Substitutions in an antibody against a cupin protein

The starting design was an antibody Fv set against a cupin domain-containing protein from Halodesulfovibrio, mostly on its loops. No experimental measurements went into this work, and all structures and binding effects are computational predictions.

Target: MHKSSILKNAVFNPDRVHERLIHESENAKIKSLHIKAGQEIPVQERKELGETMIVVLSGEGQLLGKHGVLDTLVRGDVVVADLRVPHGLRAKRDMTILASYTPAQENQEEL

Starting design: VH: QVQLVQSGAEVKKPGSSVKVSCKASGYTFADSFMHWVRQAPGQGLEWMGWILAKYDVQQYNEKFKGRVTITADKSTSTAYMELSSLRSEDTAVYYCARMVGITLYWGQGTTVTVSS VL: DIQMTQSPSSLSASVGDRVTITCKASQNIYKRLAWYQQKPGKAPKSLISSASRLQSGVPSRFSGSGSGTDFTLTISSLQPEDFATYFCQQGRMIPLTFGQGTKVEIK

This is the structural model for those sequences.
């Protein structure tokens, strides 16, 4: 059993997005990201096969896609995306997110 | 029943282009990644790239950068791979493949022969 | 890129023999490995997903094992229809990469 207090211990770095590794196993990689207003995680072409879940714990910002802003993000919003779909984040206010990365799943029933 | 049916064999001259089609049926075409993989005579398998038609996003193997274009037509559930500036070493069987999880399910293959 | 190395490159065996093919990844791929069978003139056919999950319609004499970097495909009692080339494929990241293949010949 593993507990982490993301909001209580939030630390922002004025020079770059601050990341904290919460958990890593063969089943999941879980991080918190602390993004000061104006900072970005750029839109990336990811090579890993899998899925991401992004939960906005505080603040607000924007979900970025290949061709611009895809949506606004506020506290309580959840984004689920295939890692291979290009996406990024921009903070409009100091924003804390929980990001979870899981490997691709096999589904035999589609066969 | 899932099926991937590819276009017929092609004979091409060096310097030309080839466009191979792959018609999918039996699943939601736009929601699955379609991959292209080739196999030269007596050789192993070589990944060329993929497309996810839902978002019209592609990624390519750097080896083919600038020569390969992968597209899809959602209305006909058909993926296409175009390889330009053909060389004799591009002679191969070209496969489309649907990815489920990490596993590929292959079309029948399209033989492309490049000869002068 | 993740390199996949298969061994042996070829082997000859008799009907009824136990055949073992190994595949080594240059990086940890967890259990994200698939095995394919390819007969001459045919497209590859999926045998095993997730290192050990037998695909539908594949005979139970085929089995897969391993995790991390070292993986094994086993044919417990080789049959005449098992004459083919076998490939592993990693499914952790792109570019997708395949082993060089193992040609299994029946004596």
């Amino acid at each position: 059993m593993h507990k982490s207090s993301i909001l209580k211990n939030a630390v922002f770095n004025p020079d770059r997005v601050h990341e904290r590794l919460i958990h890593e196993s063969e089943n999941a990689k879980i991080k918190s990201l602390h993004i000061k207003a104006g900072q970005e995680i750029p839109v990336q072409e990811r090579k890993e096969l899998g899925e991401t879940m992004i939960v906005v714990l505080s603040g607000e910002g924007q979900l970025l896609g290949k061709h611009g802003v895809l949506d606004t993000l506020v506290r309580g919003d959840v984004v689920v995306a295939d890692l291979r779909v290009p996406h990024g984040l921009r903070a409009k206010r100091d924003m804390t997110i929980l990001a979870s990365y899981t490997p691709a799943q096999e589904n035999q029933e589609e066969l | 029943q899932v099926q991937l049916v590819q276009s017929g064999a092609e004979v091409k001259k060096p310097g030309s282009s080839v466009k191979v089609s792959c018609k999918a049926s039996g699943y939601t075409f736009a929601d699955s990644f379609m991959h292209w993989v080739r196999q030269a005579p007596g050789q192993g398998l070589e990944w060329m790239g993929w497309i996810l038609a839902k978002y019209d996003v592609q990624q390519y193997n750097e080896k083919f950068k600038g020569r390969v274009t992968i597209t899809a037509d959602k209305s006909t559930s058909t993926a296409y791979m175009e390889l330009s500036s053909l060389r004799s070493e591009d002679t191969a069987v070209y496969y489309c493949a649907r990815m489920v999880g990490i596993t590929l399910y292959w079309g029948q293959g399209t033989t492309v022969t490049v000869s002068s | 890129d993740i390199q996949m190395t298969q061994s042996p490159s070829s082997l000859s065996a008799s009907v009824g023999d136990r055949v073992t093919i190994t595949c080594k990844a240059s990086q940890n791929i967890y259990k994200r490995l698939a095995w394919y069978q390819q007969k001459p003139g045919k497209a590859p056919k999926s045998l095993i997903s997730s290192a050990s999950r037998l695909q539908s319609g594949v005979p139970s004499r085929f089995s897969g094992s391993g995790s991390g970097t070292d993986f094994t495909l086993t044919i417990s009692s080789l049959q005449p229809e098992d004459f083919a080339t076998y490939f592993c494929q990693q499914g952790r990241m792109i570019p997708l990469t395949f082993g060089q293949g193992t040609k299994v010949e029946i004596k």

Residues are numbered sequentially along each chain, not by an antibody convention. Heavy-chain Phe33, Trp50, Tyr55 and Val57 covered target Asp82 and Arg84 through Pro86, while heavy-chain CDR-H3 reached target Leu49 and the tail from Glu106 onward. Light-chain CDR-L3 ran along target Lys47 to Leu49, making backbone hydrogen bonds. This design was the first reference, the best so far, on which mutants were built and against which they were judged.

The first mutant, light-chain Y30H, left computed binding about the same. Histidine lay against target Glu26 as tyrosine had, so either ring seemed adequate.

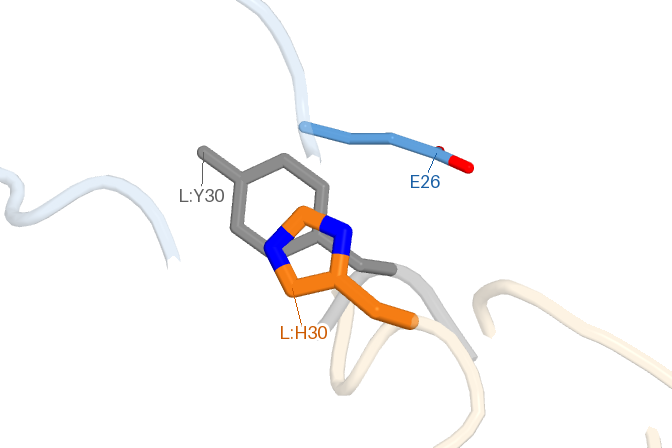
Light-chain Y30H beside target Glu26, with the old side chain gray, the new one orange and target residues blue. Each close-up shows one of several predicted models, with close polar atoms joined by dashes; some don't hold up in repeat predictions, and the text doesn't count them.

With heavy-chain F33W and light-chain Y30K, computed binding went down. Tryptophan kept phenylalanine's contacts with target Asp82 and Arg84 and added a hydrogen bond to Asp82. Lysine, however, left target Glu26 and only grazed Ser25, and light-chain Met93 lost target Glu48. Those losses may have outweighed the new bond, though neither substitution was tested alone.

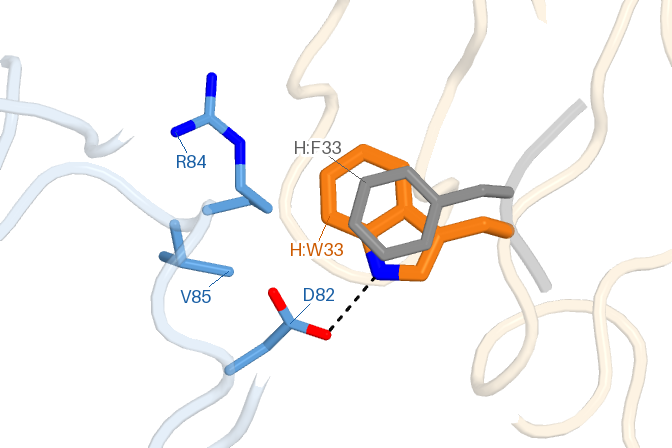
Heavy-chain F33W with target Asp82, Arg84 and Val85.

Heavy-chain F33S together with G101K made little difference to predicted binding. Serine gave up most of the ring's contact with target Asp82 and Arg84, while lysine settled against target Glu106, which glycine had hardly reached. A loss and a gain may have cancelled.

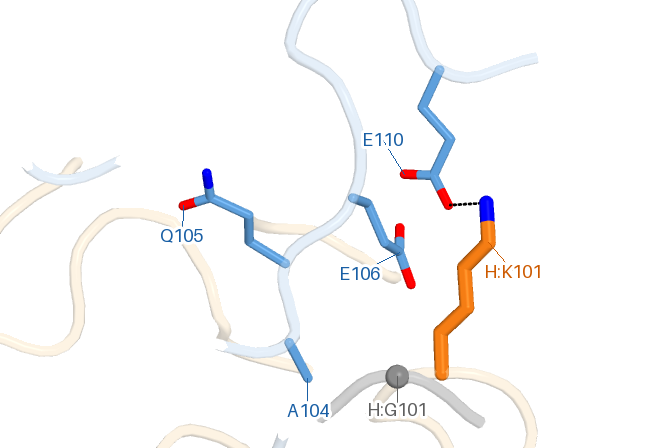
Heavy-chain G101K with target Ala104, Gln105, Glu106 and Glu110.

Heavy-chain V57W with light-chain S50I was predicted to impair binding. Tryptophan rested on target Pro86 just as valine had, and isoleucine pressed against target Glu106, which serine had only brushed. A greasy group beside a carboxylate can be costly, but the contacts did not identify a culprit.

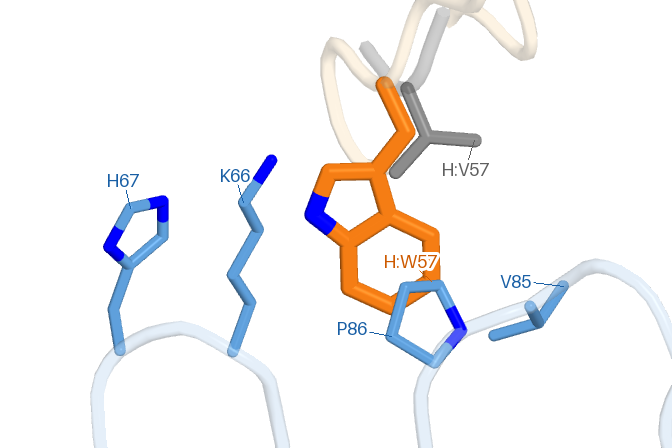
Heavy-chain V57W with target Lys66, His67, Val85 and Pro86.

Light-chain I94Q was predicted to bind more tightly. The backbone hydrogen bond to target Lys47 survived, while the side chain traded contact with Lys47 for Arg84. Elsewhere, heavy-chain Gln59 gained a hydrogen bond to the backbone of target Arg84, and light-chain Arg32 a salt bridge with target Glu48. A polar amide plausibly suited these charged surroundings better than isoleucine. This mutant became the reference.

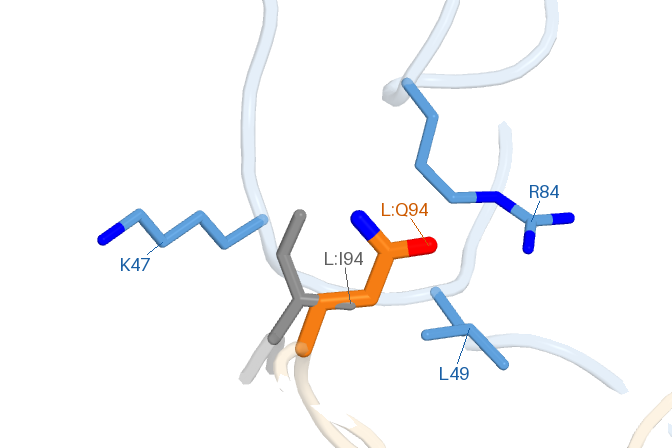
Light-chain I94Q with target Lys47, Leu49 and Arg84.

Heavy-chain D56E left the modelled interface about as good as before. Both acids merely skimmed target His67, so the extra length found nothing new, and aspartate stayed.

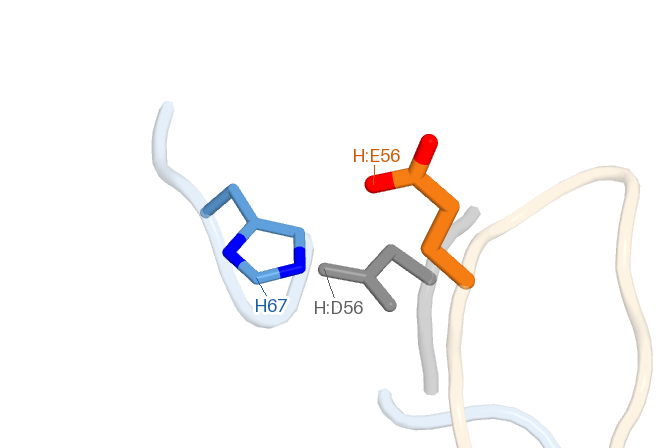
Heavy-chain D56E beside target His67.

With heavy-chain M99E, computed binding went up. Methionine had leaned on target Leu49, whereas glutamate formed a salt bridge with target Arg84. Heavy-chain Phe33 also gained contact with target Val85, and light-chain Arg92 with target Glu48. The new carboxylate lay close to the like charge of target Asp82, but pairing with the arginine apparently outweighed that repulsion. The reference now carried both light-chain I94Q and heavy-chain M99E.

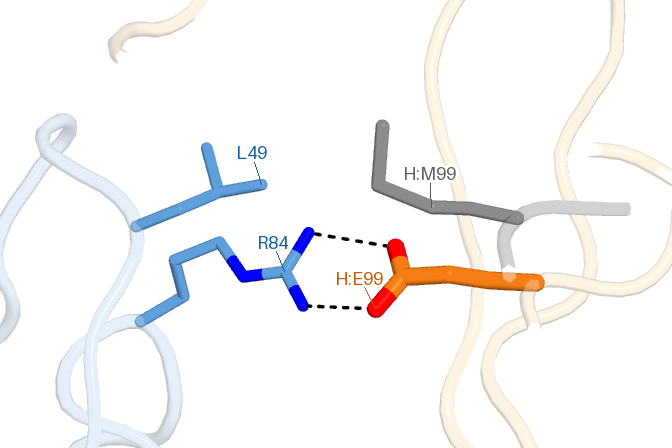
Heavy-chain M99E with target Leu49 and Arg84.

Combining heavy-chain D56I with light-chain R32Y had no clear effect on predicted binding. In the current reference, heavy-chain Asp56 hydrogen-bonded to target His67 through its backbone, and isoleucine did likewise. Tyrosine gave up arginine's salt bridge with target Glu48 and hydrogen bond to the Leu49 backbone, but lay against Leu49 and Pro103. Heavy-chain Ile102 also reached target Leu49, so nonpolar contact may have replaced the polar bonds.

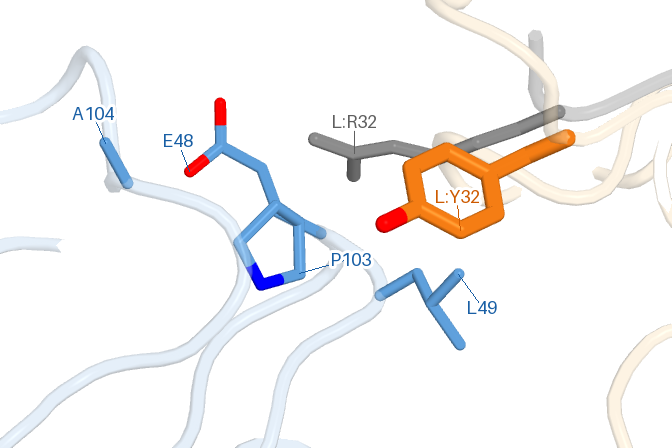
Light-chain R32Y with target Glu48, Leu49, Pro103 and Ala104.

Computed binding held steady with light-chain R92K. Arginine had formed salt bridges with target Glu48 and Glu106; lysine kept the one with Glu106, along with the backbone bond to Leu49. Light-chain Gln94 gained a hydrogen bond to target Arg84, while light-chain Met93 lost target Lys47. The bridge to Glu48 thus looked dispensable, but the reference was unchanged.

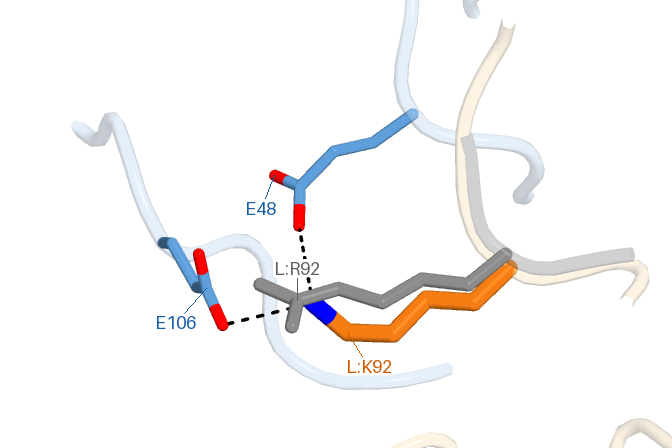
Light-chain R92K with target Glu48 and Glu106.

Light-chain L96F was likewise neutral in the prediction. Phenylalanine met target Leu49 as leucine had, suggesting that either hydrophobic group would serve. A new hydrogen bond from light-chain Tyr30 to target Glu106 brought no evident benefit.

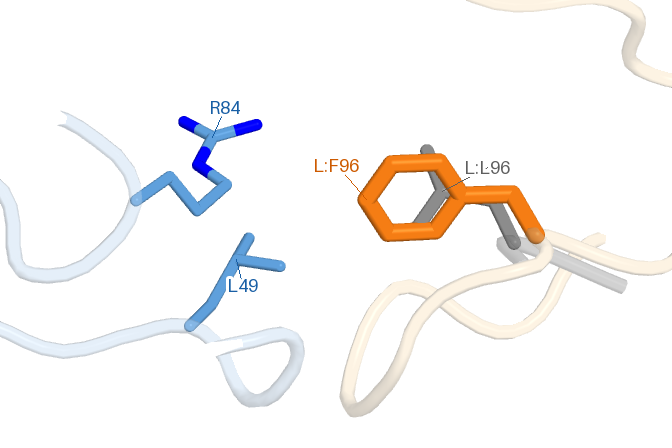
Light-chain L96F with target Leu49 and Arg84.

On introducing heavy-chain H35Y, the modelled interface deteriorated. Tyrosine made a hydrogen bond to target Arg84, which histidine had scarcely contacted, but the pose shifted. Heavy-chain Phe33 lost target Val85, heavy-chain Asp56 its bond to target His67, and heavy-chain Val57 its contact with target Lys66. The longer side chain probably reached the arginine at the cost of displacing the surrounding loops.

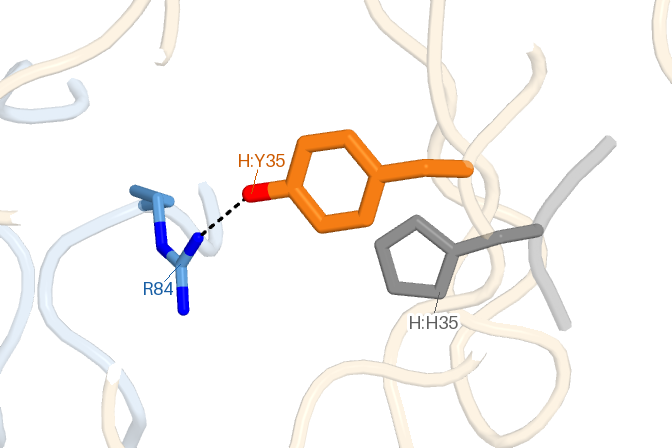
Heavy-chain H35Y beside target Arg84.

Heavy-chain D56L did not appreciably move computed binding. The backbone bond to target His67 persisted, as it had with isoleucine. A main-chain interaction can be indifferent to the side chain, which would also fit the earlier glutamate result.

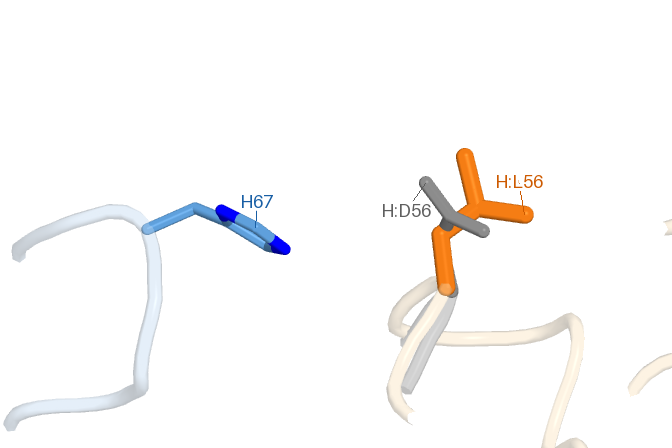
Heavy-chain D56L beside target His67.

The mutant with heavy-chain W50D and light-chain R32Y was predicted to bind much more weakly. Tryptophan had lain against target Arg84, whereas aspartate hardly reached it, despite the opposite charge. Tyrosine retained only target Pro103 among arginine's partners. The pose shifted, and the heavy chain again lost contacts with target Val85, His67 and Lys66. Since R32Y had been tolerated earlier, suspicion fell on losing the indole, a broad surface well suited to arginine, although W50D was not tested alone.

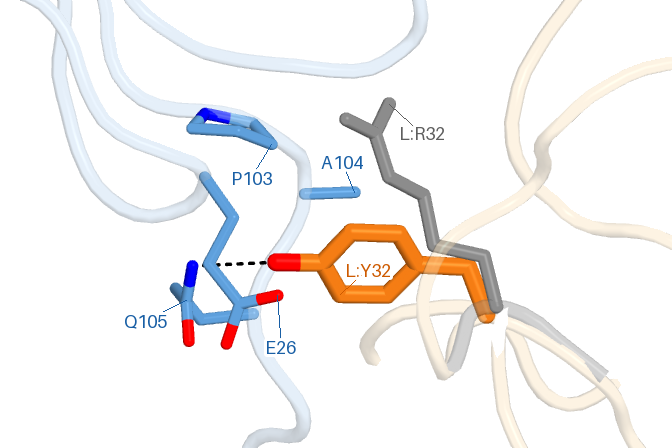
Light-chain R32Y with target Glu26, Pro103, Ala104 and Gln105, the old binder laid onto the new pose.

For heavy-chain V57Q with light-chain R92N, computed binding fell. Glutamine preserved valine's contacts with target Lys66 and Pro86. Asparagine kept the backbone bond to target Leu49 but lost the salt bridges to Glu48 and Glu106. The pose moved, and heavy-chain Asp56 lost its bond to target His67. Since lysine had been tolerated at light-chain position 92, removing the positive charge was a plausible cause, though V57Q may have contributed.

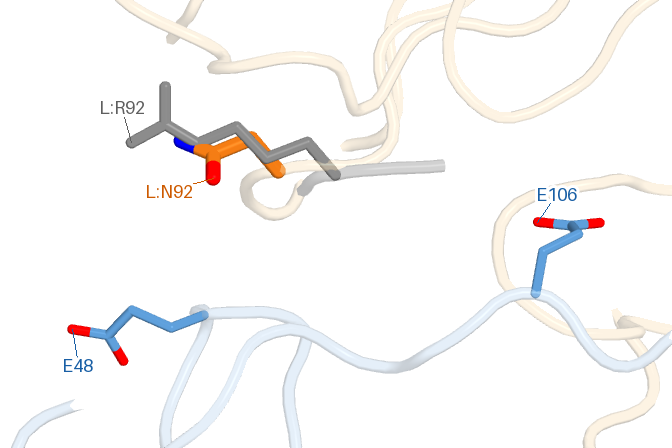
Light-chain R92N with target Glu48 and Glu106.

Light-chain R32Y by itself left predicted binding essentially unchanged. Tyrosine again exchanged arginine's polar bonds for contact with target Leu49, while keeping Pro103. This strengthened the inference that W50D had driven the large drop, alone or through the combination.

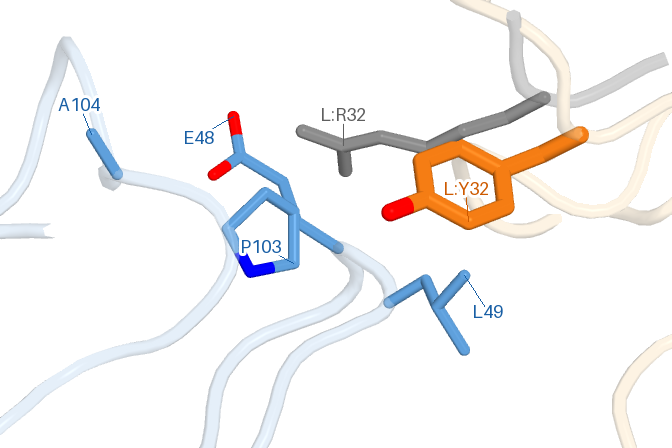
Light-chain R32Y alone, with target Glu48, Leu49, Pro103 and Ala104.

With light-chain G91Q and R92K, the modelled interface improved. Glutamine, like glycine, only grazed target Leu49, and lysine again kept the Leu49 backbone bond and Glu106 salt bridge while losing Glu48. Light-chain Tyr30 gained a hydrogen bond to target Glu106, and light-chain Gln94 reached target Leu49. Because R92K alone had been neutral, the gain appeared to need Gln91, by itself or with lysine. Its own contacts did not explain this; replacing a flexible glycine may have steadied the loop. Both substitutions were kept.

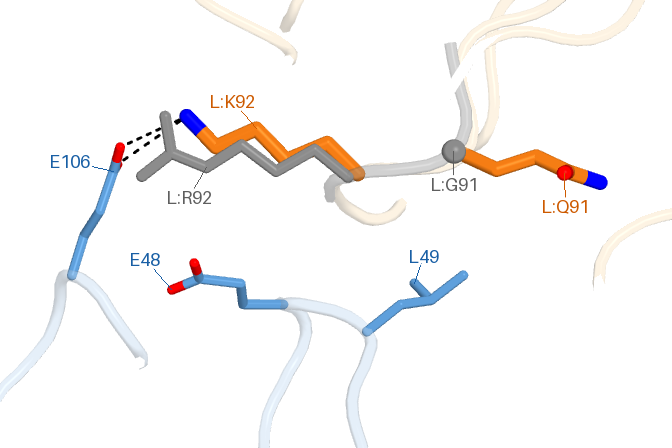
Light-chain G91Q and R92K with target Glu48, Leu49 and Glu106.

That mutant was the best design overall. It carried heavy-chain M99E and light-chain G91Q, R92K and I94Q, had a confidently modelled interface, and was predicted to bind far more tightly than the start.

Final design: VH: QVQLVQSGAEVKKPGSSVKVSCKASGYTFADSFMHWVRQAPGQGLEWMGWILAKYDVQQYNEKFKGRVTITADKSTSTAYMELSSLRSEDTAVYYCAREVGITLYWGQGTTVTVSS VL: DIQMTQSPSSLSASVGDRVTITCKASQNIYKRLAWYQQKPGKAPKSLISSASRLQSGVPSRFSGSGSGTDFTLTISSLQPEDFATYFCQQQKMQPLTFGQGTKVEIK

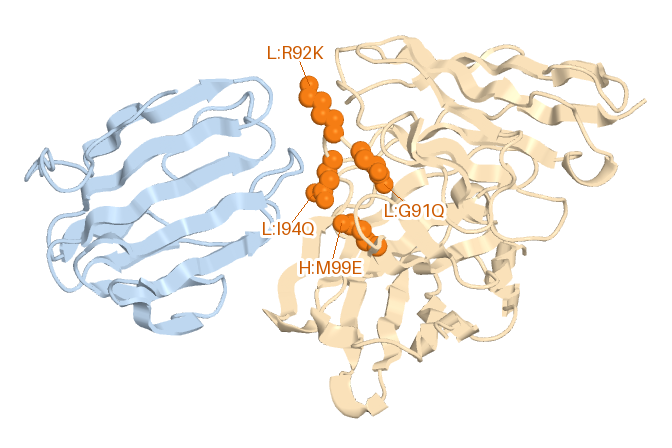
The whole final complex, with the target pale blue, the binder pale orange and side chains that differ from the start as orange spheres.

What, then, did this target want? The predictions favored surrounding target Arg84 with an acid at heavy-chain 99, glutamine at light-chain 94 and the retained aromatics, heavy-chain Trp50 and Phe33. Along target Lys47 to Leu49, they favored backbone pairing with light-chain 92 and 94, with leucine or phenylalanine at light-chain 96. Light-chain 92 appeared to need a positive charge facing target Glu106, and did best as lysine beside Gln91. Heavy-chain 56 accepted acidic or aliphatic side chains, and light-chain 32 either arginine or tyrosine.

The predictions argued against tyrosine at heavy-chain 35 and, less directly, against a small acid at heavy-chain 50 or asparagine at light-chain 92. Replacements for heavy-chain Val57 fared poorly, though only in pairs. Above all, they disfavored changes that shifted the heavy chain away from target Lys66, His67 and Val85, even when a new hydrogen bond came with the move.